The surface this binder covers on uL18, a protein of the bacterial large ribosomal subunit, is mostly a sheet of strands, bordered by loops and a few helix residues. It presents a mix of aromatic, aliphatic, polar and charged side chains. Every structure and outcome here comes from a computer prediction, and none has been measured in the lab.

The target sequence: MNKKKRGRDRRKFRVRKKVAGSKERPRMSVFRSLNHMTVQFIDDDTGTTLAAVSTCEKDLASMKGRTACVGAKRVGELAAERAKAKGIEKVVFDRNGYRYHGRIKSLADAAREKGLQF

The starting binder, a nanobody of 119 residues: QVQLVESGGGLVQAGGSLRLSCAASGSSISSYFTGWYRQAPGKQRELVAAIDAIGGTYYADSVKGRFTISRDNAKNTVYLQMNSLKPGDTAVYYCNLLVTRGGDVYSYWGQGTQVTVSS

Predicted complex (target, then binder):
Amino acid sequence: MNKKKRGRDRRKFRVRKKVAGSKERPRMSVFRSLNHMTVQFIDDDTGTTLAAVSTCEKDLASMKGRTACVGAKRVGELAAERAKAKGIEKVVFDRNGYRYHGRIKSLADAAREKGLQF
Amino acid sequence: QVQLVESGGGLVQAGGSLRLSCAASGSSISSYFTGWYRQAPGKQRELVAAIDAIGGTYYADSVKGRFTISRDNAKNTVYLQMNSLKPGDTAVYYCNLLVTRGGDVYSYWGQGTQVTVSS
């Protein structure tokens, strides 16, 4: 259900035109379904993934709250940890058209709290 | 060694249909995330459709109602049925598989297949 708020068009989320990711500042691309989330840090210059997280991983697949914001927070924390382990500190956040709230926001906030800049 | 091979791209008139295939070898696809991304010239790869480990699907707003992702576990292949194609769907389409093994995630990409929609 779309919520109406005036101003401009009642719009909605749109795929953004984003600055492409690079090795120095990868694109932190987020997928979300009802059941799972993934994060990939993509170097758009080479078309490769530098680090990733998936709720299908052993330790995340059965975690309490996997489909809720608390699970998204854990995904964001782990994403930041893995990115930083690869020397990644700055990213371009790509929410793939999802609204910036709920699980997406929880994931992003957690990643920022763990030191990713975006 | 995991490999993904996309096929099924080509030239099609607006309004037409294509079905893309992503055949995987070296890993089963049955319990993992598989996504179809596309990349137009000068743009970043964008996620257009995905299917998660238990069959849940995602579609970008720009393709909802026109594209359908599906998985055939016996053939170890993920499909993207693309109907009502528009010139804006022109791109190289890539398959992406996230394999989770132990505590690690491995991301694999195919070589891509070109889709060109003429107006």

Residues are numbered sequentially along each chain, without an antibody numbering scheme. The nanobody meets the target with its three variable loops, the CDRs, and with part of its framework. Each candidate is made from the best design so far, the parent, and compared with it.

The first swap is D52E in CDR2, where the binder's aspartate lies against the target's F31 and H36 and hydrogen bonds to S33. If the binder undergoes D52E, the complex is predicted to form less readily, so the starting design remains the parent. Glutamate keeps the same charge and the same partners. Its extra length may be awkward to accommodate, but the contacts do not explain the drop.

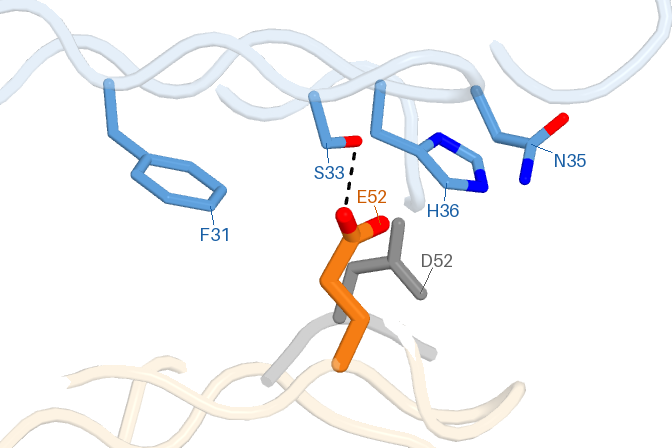
D52E, with the old side chain in gray, the new one in orange, and target residues F31, S33, N35 and H36 in blue. These views use one predicted model apiece and draw its polar contacts as dashes; the text follows the consensus of the predictions, so the two can differ.

The next candidate combines Y58F in CDR2 with G103E in CDR3. The tyrosine rests on the target's F31 and Y98 and hydrogen bonds to the backbone of target N96, while the glycine's backbone bonds to target R82. Given both swaps, the variant is expected to surpass the parent in binding, and it becomes the new parent.

F58 keeps the aromatic contacts but has no hydroxyl for the hydrogen bond. E103 keeps the backbone bond and settles against target D59, although both are negatively charged. Elsewhere, binder Q44 loses its hydrogen bond to target D94. None of this obviously accounts for a gain, and neither swap can take the credit alone.

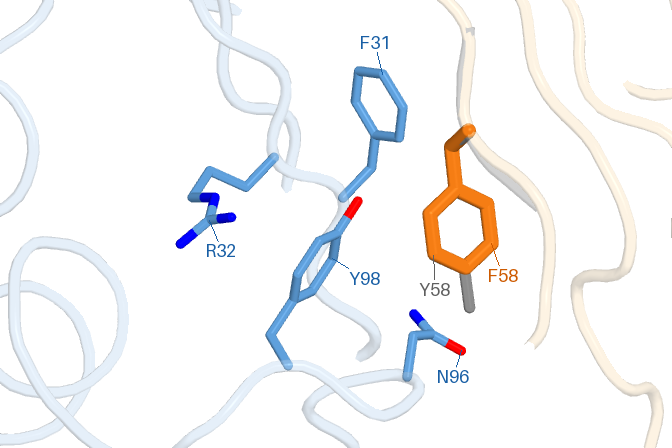
Y58F, shown with target residues F31, R32, N96 and Y98.

V105Y changes a CDR3 valine that nestles against the target's A52, V53, S54 and E57. In the model, it seems that this variant binds far less strongly than the parent. The tyrosine touches target A51, A52 and R82, and the surrounding loop is disturbed. Binder L98 trades target T38 for A52, binder T100 comes away from target C56, and a backbone hydrogen bond between binder G102 and target K58 disappears. The ring is probably too large for the valine's spot, so it displaces its neighbors. Valine stays.

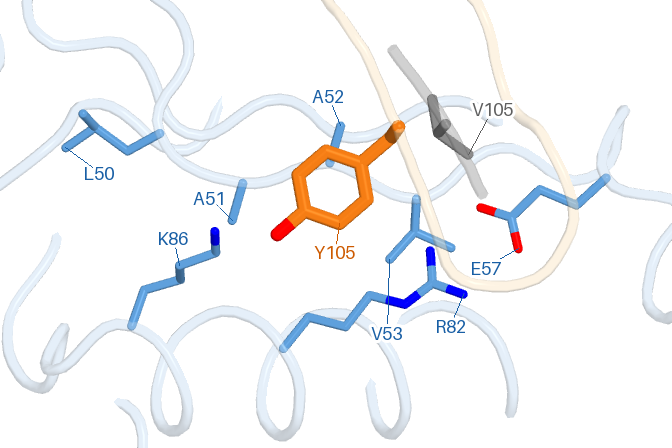
V105Y, with target residues including A51, A52, V53, E57 and R82.

Back in CDR2, A53L replaces an alanine that only grazes the target's H36 and C56. With A53L, the binder is predicted to grip the target worse, and the swap is dropped. Leucine does make fuller contact with both residues, but framework Q44 loses touch with target A20. One reading is that added bulk here tilts the nanobody, so that a local gain is paid for elsewhere.

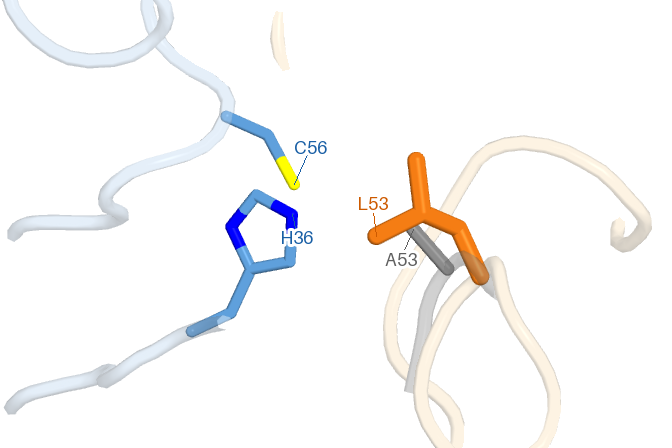
A53L beside the target's H36 and C56.

L98Q alters a CDR3 leucine that lies across T38 and Q40 on the target's sheet. L98Q is likely a large setback, and the parent stands. The prediction no longer places the binder with confidence, so there are no new contacts to trust. Threonine and glutamine are polar, but both have carbon surfaces that leucine can cover, and burying an amide there may cost more than it returns.

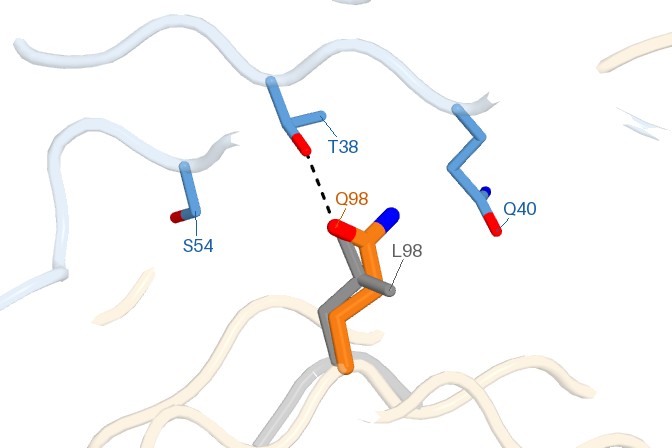
L98Q, shown with target residues T38, Q40 and S54.

E103V replaces the CDR3 glutamate that sits against target D59 and bonds through its backbone to target R82. Applied to this binder, it yields a looser predicted complex, so glutamate is kept. The backbone bond survives, while the contact with D59 and the pairing of like charges both go. Relieving repulsion would ordinarily help. Perhaps a greasy side chain that branches close to the backbone suits this part of the loop poorly.

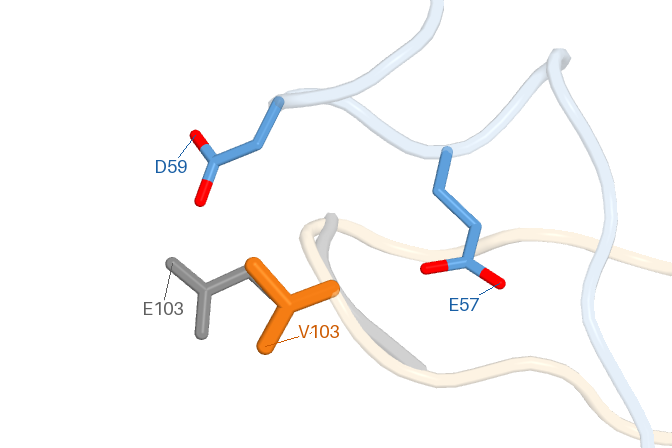
E103V near the target's E57 and D59.

D52N and I54N arrive together in CDR2. In the parent, D52 touches target F31 and hydrogen bonds to S33, and I54 leans on target N35. If the binder undergoes both swaps, the complex is expected to form far less readily, and neither is retained. No reliable binding arrangement emerges. Neutralizing the aspartate may weaken its bond to the serine, or asparagine may fit poorly at position 54, but the effects cannot be separated.

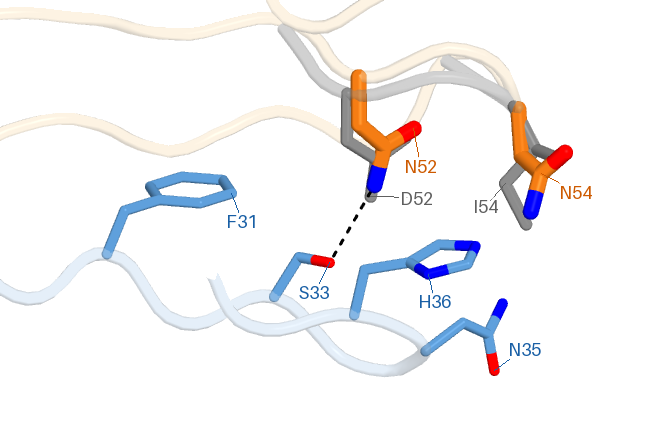
D52N and I54N, with target residues F31, S33, N35 and H36.

G102N adds a side chain to the CDR3 glycine whose backbone hydrogen bonds to the backbone of target K58. Given G102N, the variant is expected to fall short of the parent in binding. The bond is gone and asparagine only brushes K58, although binder L47 picks up contact with target F31. Glycine can adopt backbone shapes that are harder for other residues, and the bond may depend on one of them. The glycine remains.

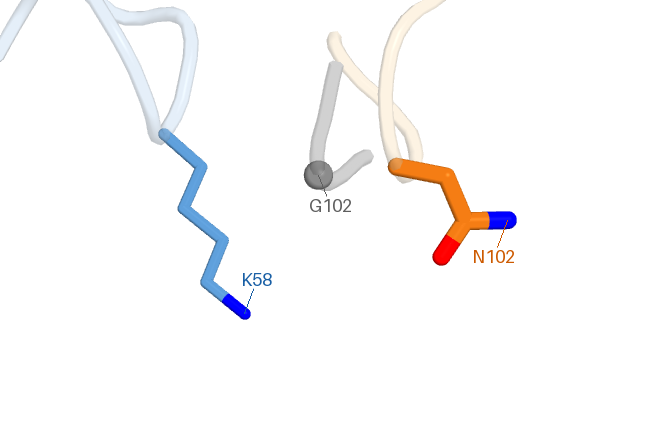
G102N next to the target's K58.

L98N returns to the binder leucine covering target T38 and Q40, this time with a shorter amide. It seems from the prediction that this variant binds far less strongly than the parent, and leucine stays. Again the binder's placement is too uncertain to read. Asparagine is close to leucine in shape and glutamine is longer, yet both fare badly, which suggests that nonpolar character is what matters here.

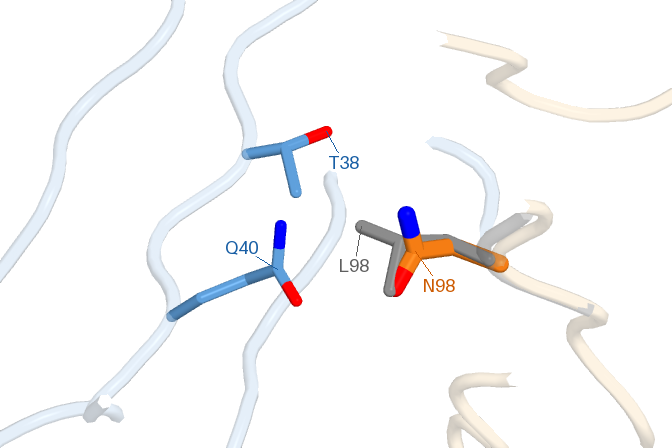
L98N, shown with the target's T38 and Q40.

F58L exchanges the CDR2 ring that contacts target F31 and Y98 for a branched aliphatic side chain. With F58L, the modelled binder grips the target worse, so the parent is unchanged. Leucine reaches F31 but not Y98. Binder D52 shifts from target F31 to H36, binder L47 gains F31, and binder Q44 leaves target A20. The cost may lie in how the interface rearranges around leucine's shape, since this result alone does not show that a ring is required.

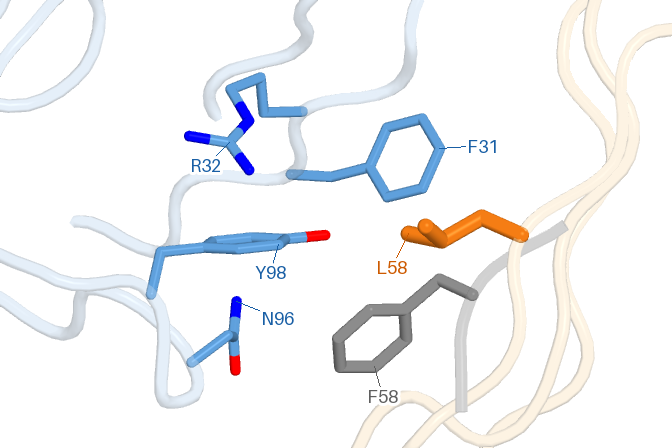
F58L among target residues F31, R32, N96 and Y98.

S107A removes the hydroxyl from a CDR3 serine that hydrogen bonds to the target's Q40 and T49 and also rests against T49. S107A is likely an improvement, and this candidate becomes the parent. Alanine still touches T49 despite giving up the hydrogen bonds. In the framework, Y37 gains contact with target I42, and the backbone of R45 bonds to target D44. A hydroxyl must shed water to enter an interface, so its bonds may have been worth little, and the smaller residue may let the framework sit closer.

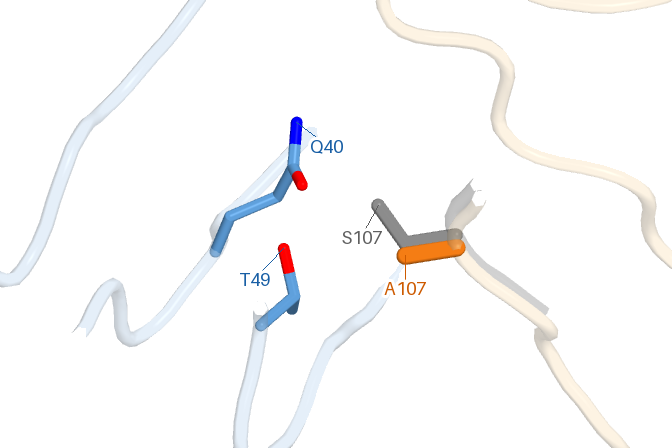
S107A beside the target's Q40 and T49.

F58G removes the whole side chain of the CDR2 phenylalanine, which in this parent touches the target's F31, N96 and Y98. Applied to this binder, it yields predicted binding about equivalent to the parent's, and phenylalanine is kept. Glycine hardly reaches F31, binder D52 loses its contact with that residue, and binder V105 loses target V53. The contacts do not explain why so much can go at no clear cost. The ring appears dispensable, so leucine's trouble, on an earlier parent, may have come from its own shape.

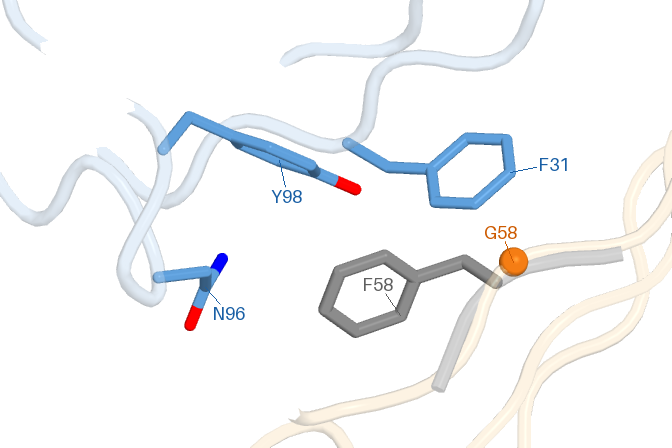
F58G, shown with target residues F31, N96 and Y98.

F58Y puts the original hydroxyl back on that same ring, beside target F31, N96 and Y98. If the binder undergoes F58Y, the complex is predicted to form about as readily, and the parent stands. Tyrosine keeps those contacts and restores the hydrogen bond to the backbone of target N96. That bond plausibly just replaces one that each partner could make with water.

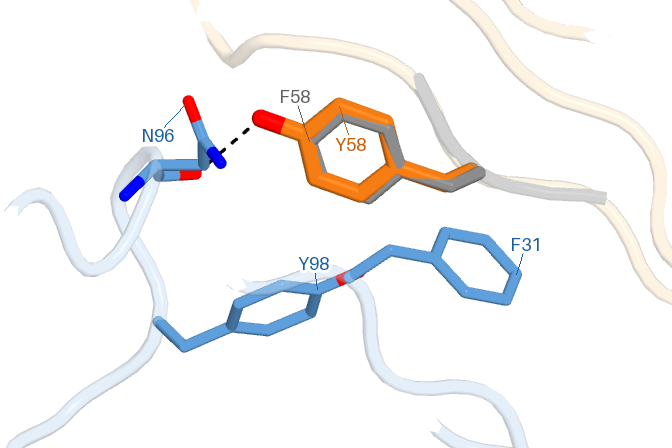
F58Y against the target's F31, N96 and Y98.

I54E puts a charged side chain in place of the CDR2 isoleucine that leans on target N35. Given I54E, the variant is expected to surpass the parent in binding, and it takes over as parent. Glutamate hydrogen bonds to N35 and lies against both N35 and H36, while the backbone bond from binder R45 to target D44 is lost. This polar target loop probably suits a residue that offers both reach and a hydrogen bond acceptor.

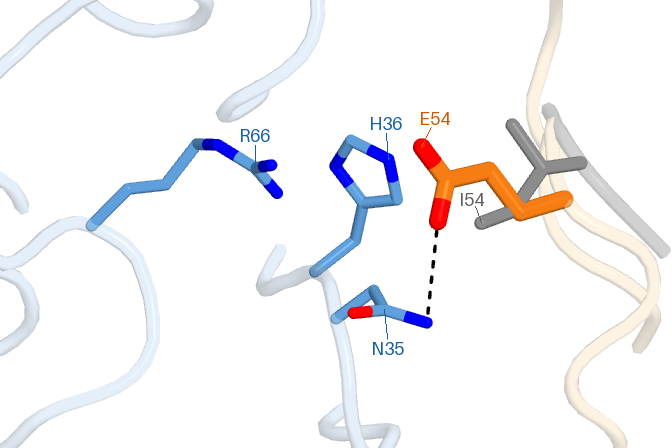
I54E, with target residues N35, H36 and R66.

E103G restores the starting glycine in CDR3, replacing the glutamate that touches target D59 and makes a backbone bond to target R82. It seems that this variant binds about as strongly as the parent in the model, so glutamate carries on. The R82 bond persists and binder Y37 gains a hydrogen bond to target Q40, but the bond between binder G102 and target K58 is lost. These changes, along with the relief of charge repulsion, may roughly cancel. Y58F and G103E have now each been reversed on later parents with little effect, leaving their joint gain unexplained.

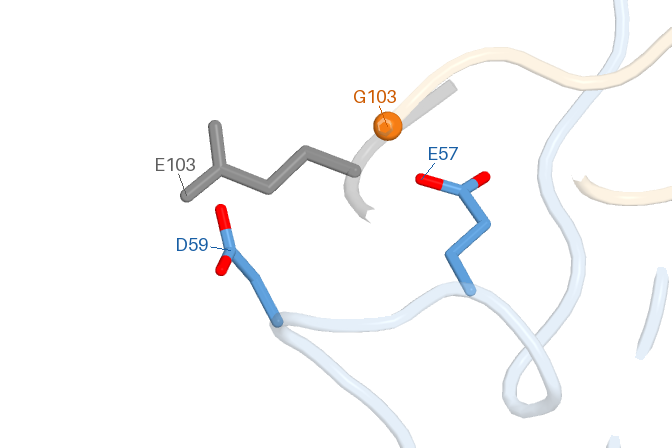
E103G near the target's E57 and D59.

D104E lengthens a CDR3 aspartate that has no consistent contact with the target. With D104E, the binder is predicted to grip about the same, and the swap is not taken up. Glutamate finds no steady partner either, presumably because this position faces the solvent.

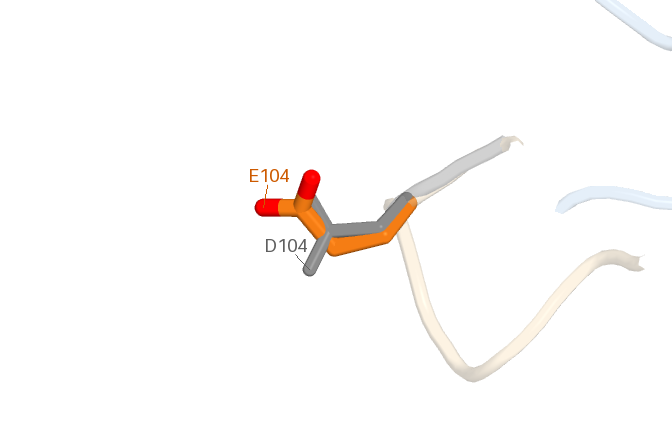
D104E, with no target residue close enough to be drawn.

The best design overall is the parent that emerged from the I54E candidate. It carries I54E, Y58F, G103E and S107A, has a confidently modelled interface, and is predicted to bind far better than the starting nanobody.

Its sequence: QVQLVESGGGLVQAGGSLRLSCAASGSSISSYFTGWYRQAPGKQRELVAAIDAEGGTFYADSVKGRFTISRDNAKNTVYLQMNSLKPGDTAVYYCNLLVTRGEDVYAYWGQGTQVTVSS

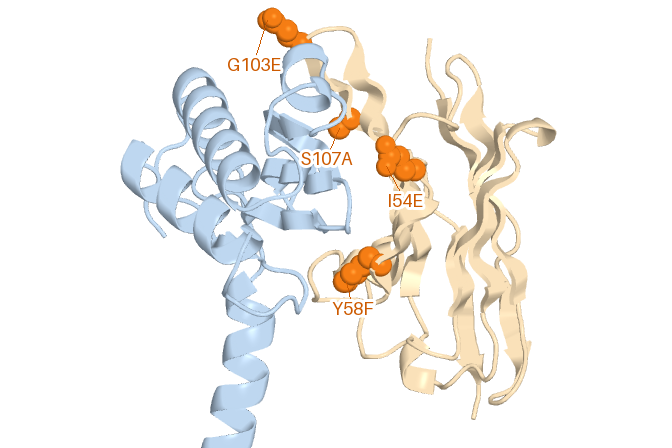
The whole final complex, with the target in pale blue, the binder in pale orange, and the side chains that differ from the start as orange spheres.

For this face of uL18, the predictions favor compact nonpolar side chains where CDR3 crosses the sheet: leucine at binder position 98 over target T38 and Q40, valine at 105 against target A52 and V53, and alanine at 107 on target T49. In CDR2 they favor acidic hydrogen bond acceptors, with aspartate at 52 for target S33 and glutamate at 54 for target N35. Glycine is preferred at 102, where the backbone pairs with target K58. The binder's F33, Y37, Q44, R45, N96 and W109 also line the interface, though no swap tests them.

There is more freedom at binder position 58, which accepts phenylalanine, tyrosine or glycine, at 103, which accepts glutamate or glycine, and at 104, which takes either acid. The predictions weigh most heavily against amides at 98, a bulky tyrosine at 105, and asparagines at 52 and 54 together. They also disfavor glutamate at 52, leucine at 53 or 58, asparagine at 102 and valine at 103. Across this surface, they reward a side chain whose size and polarity fit its spot more consistently than one that simply adds a contact.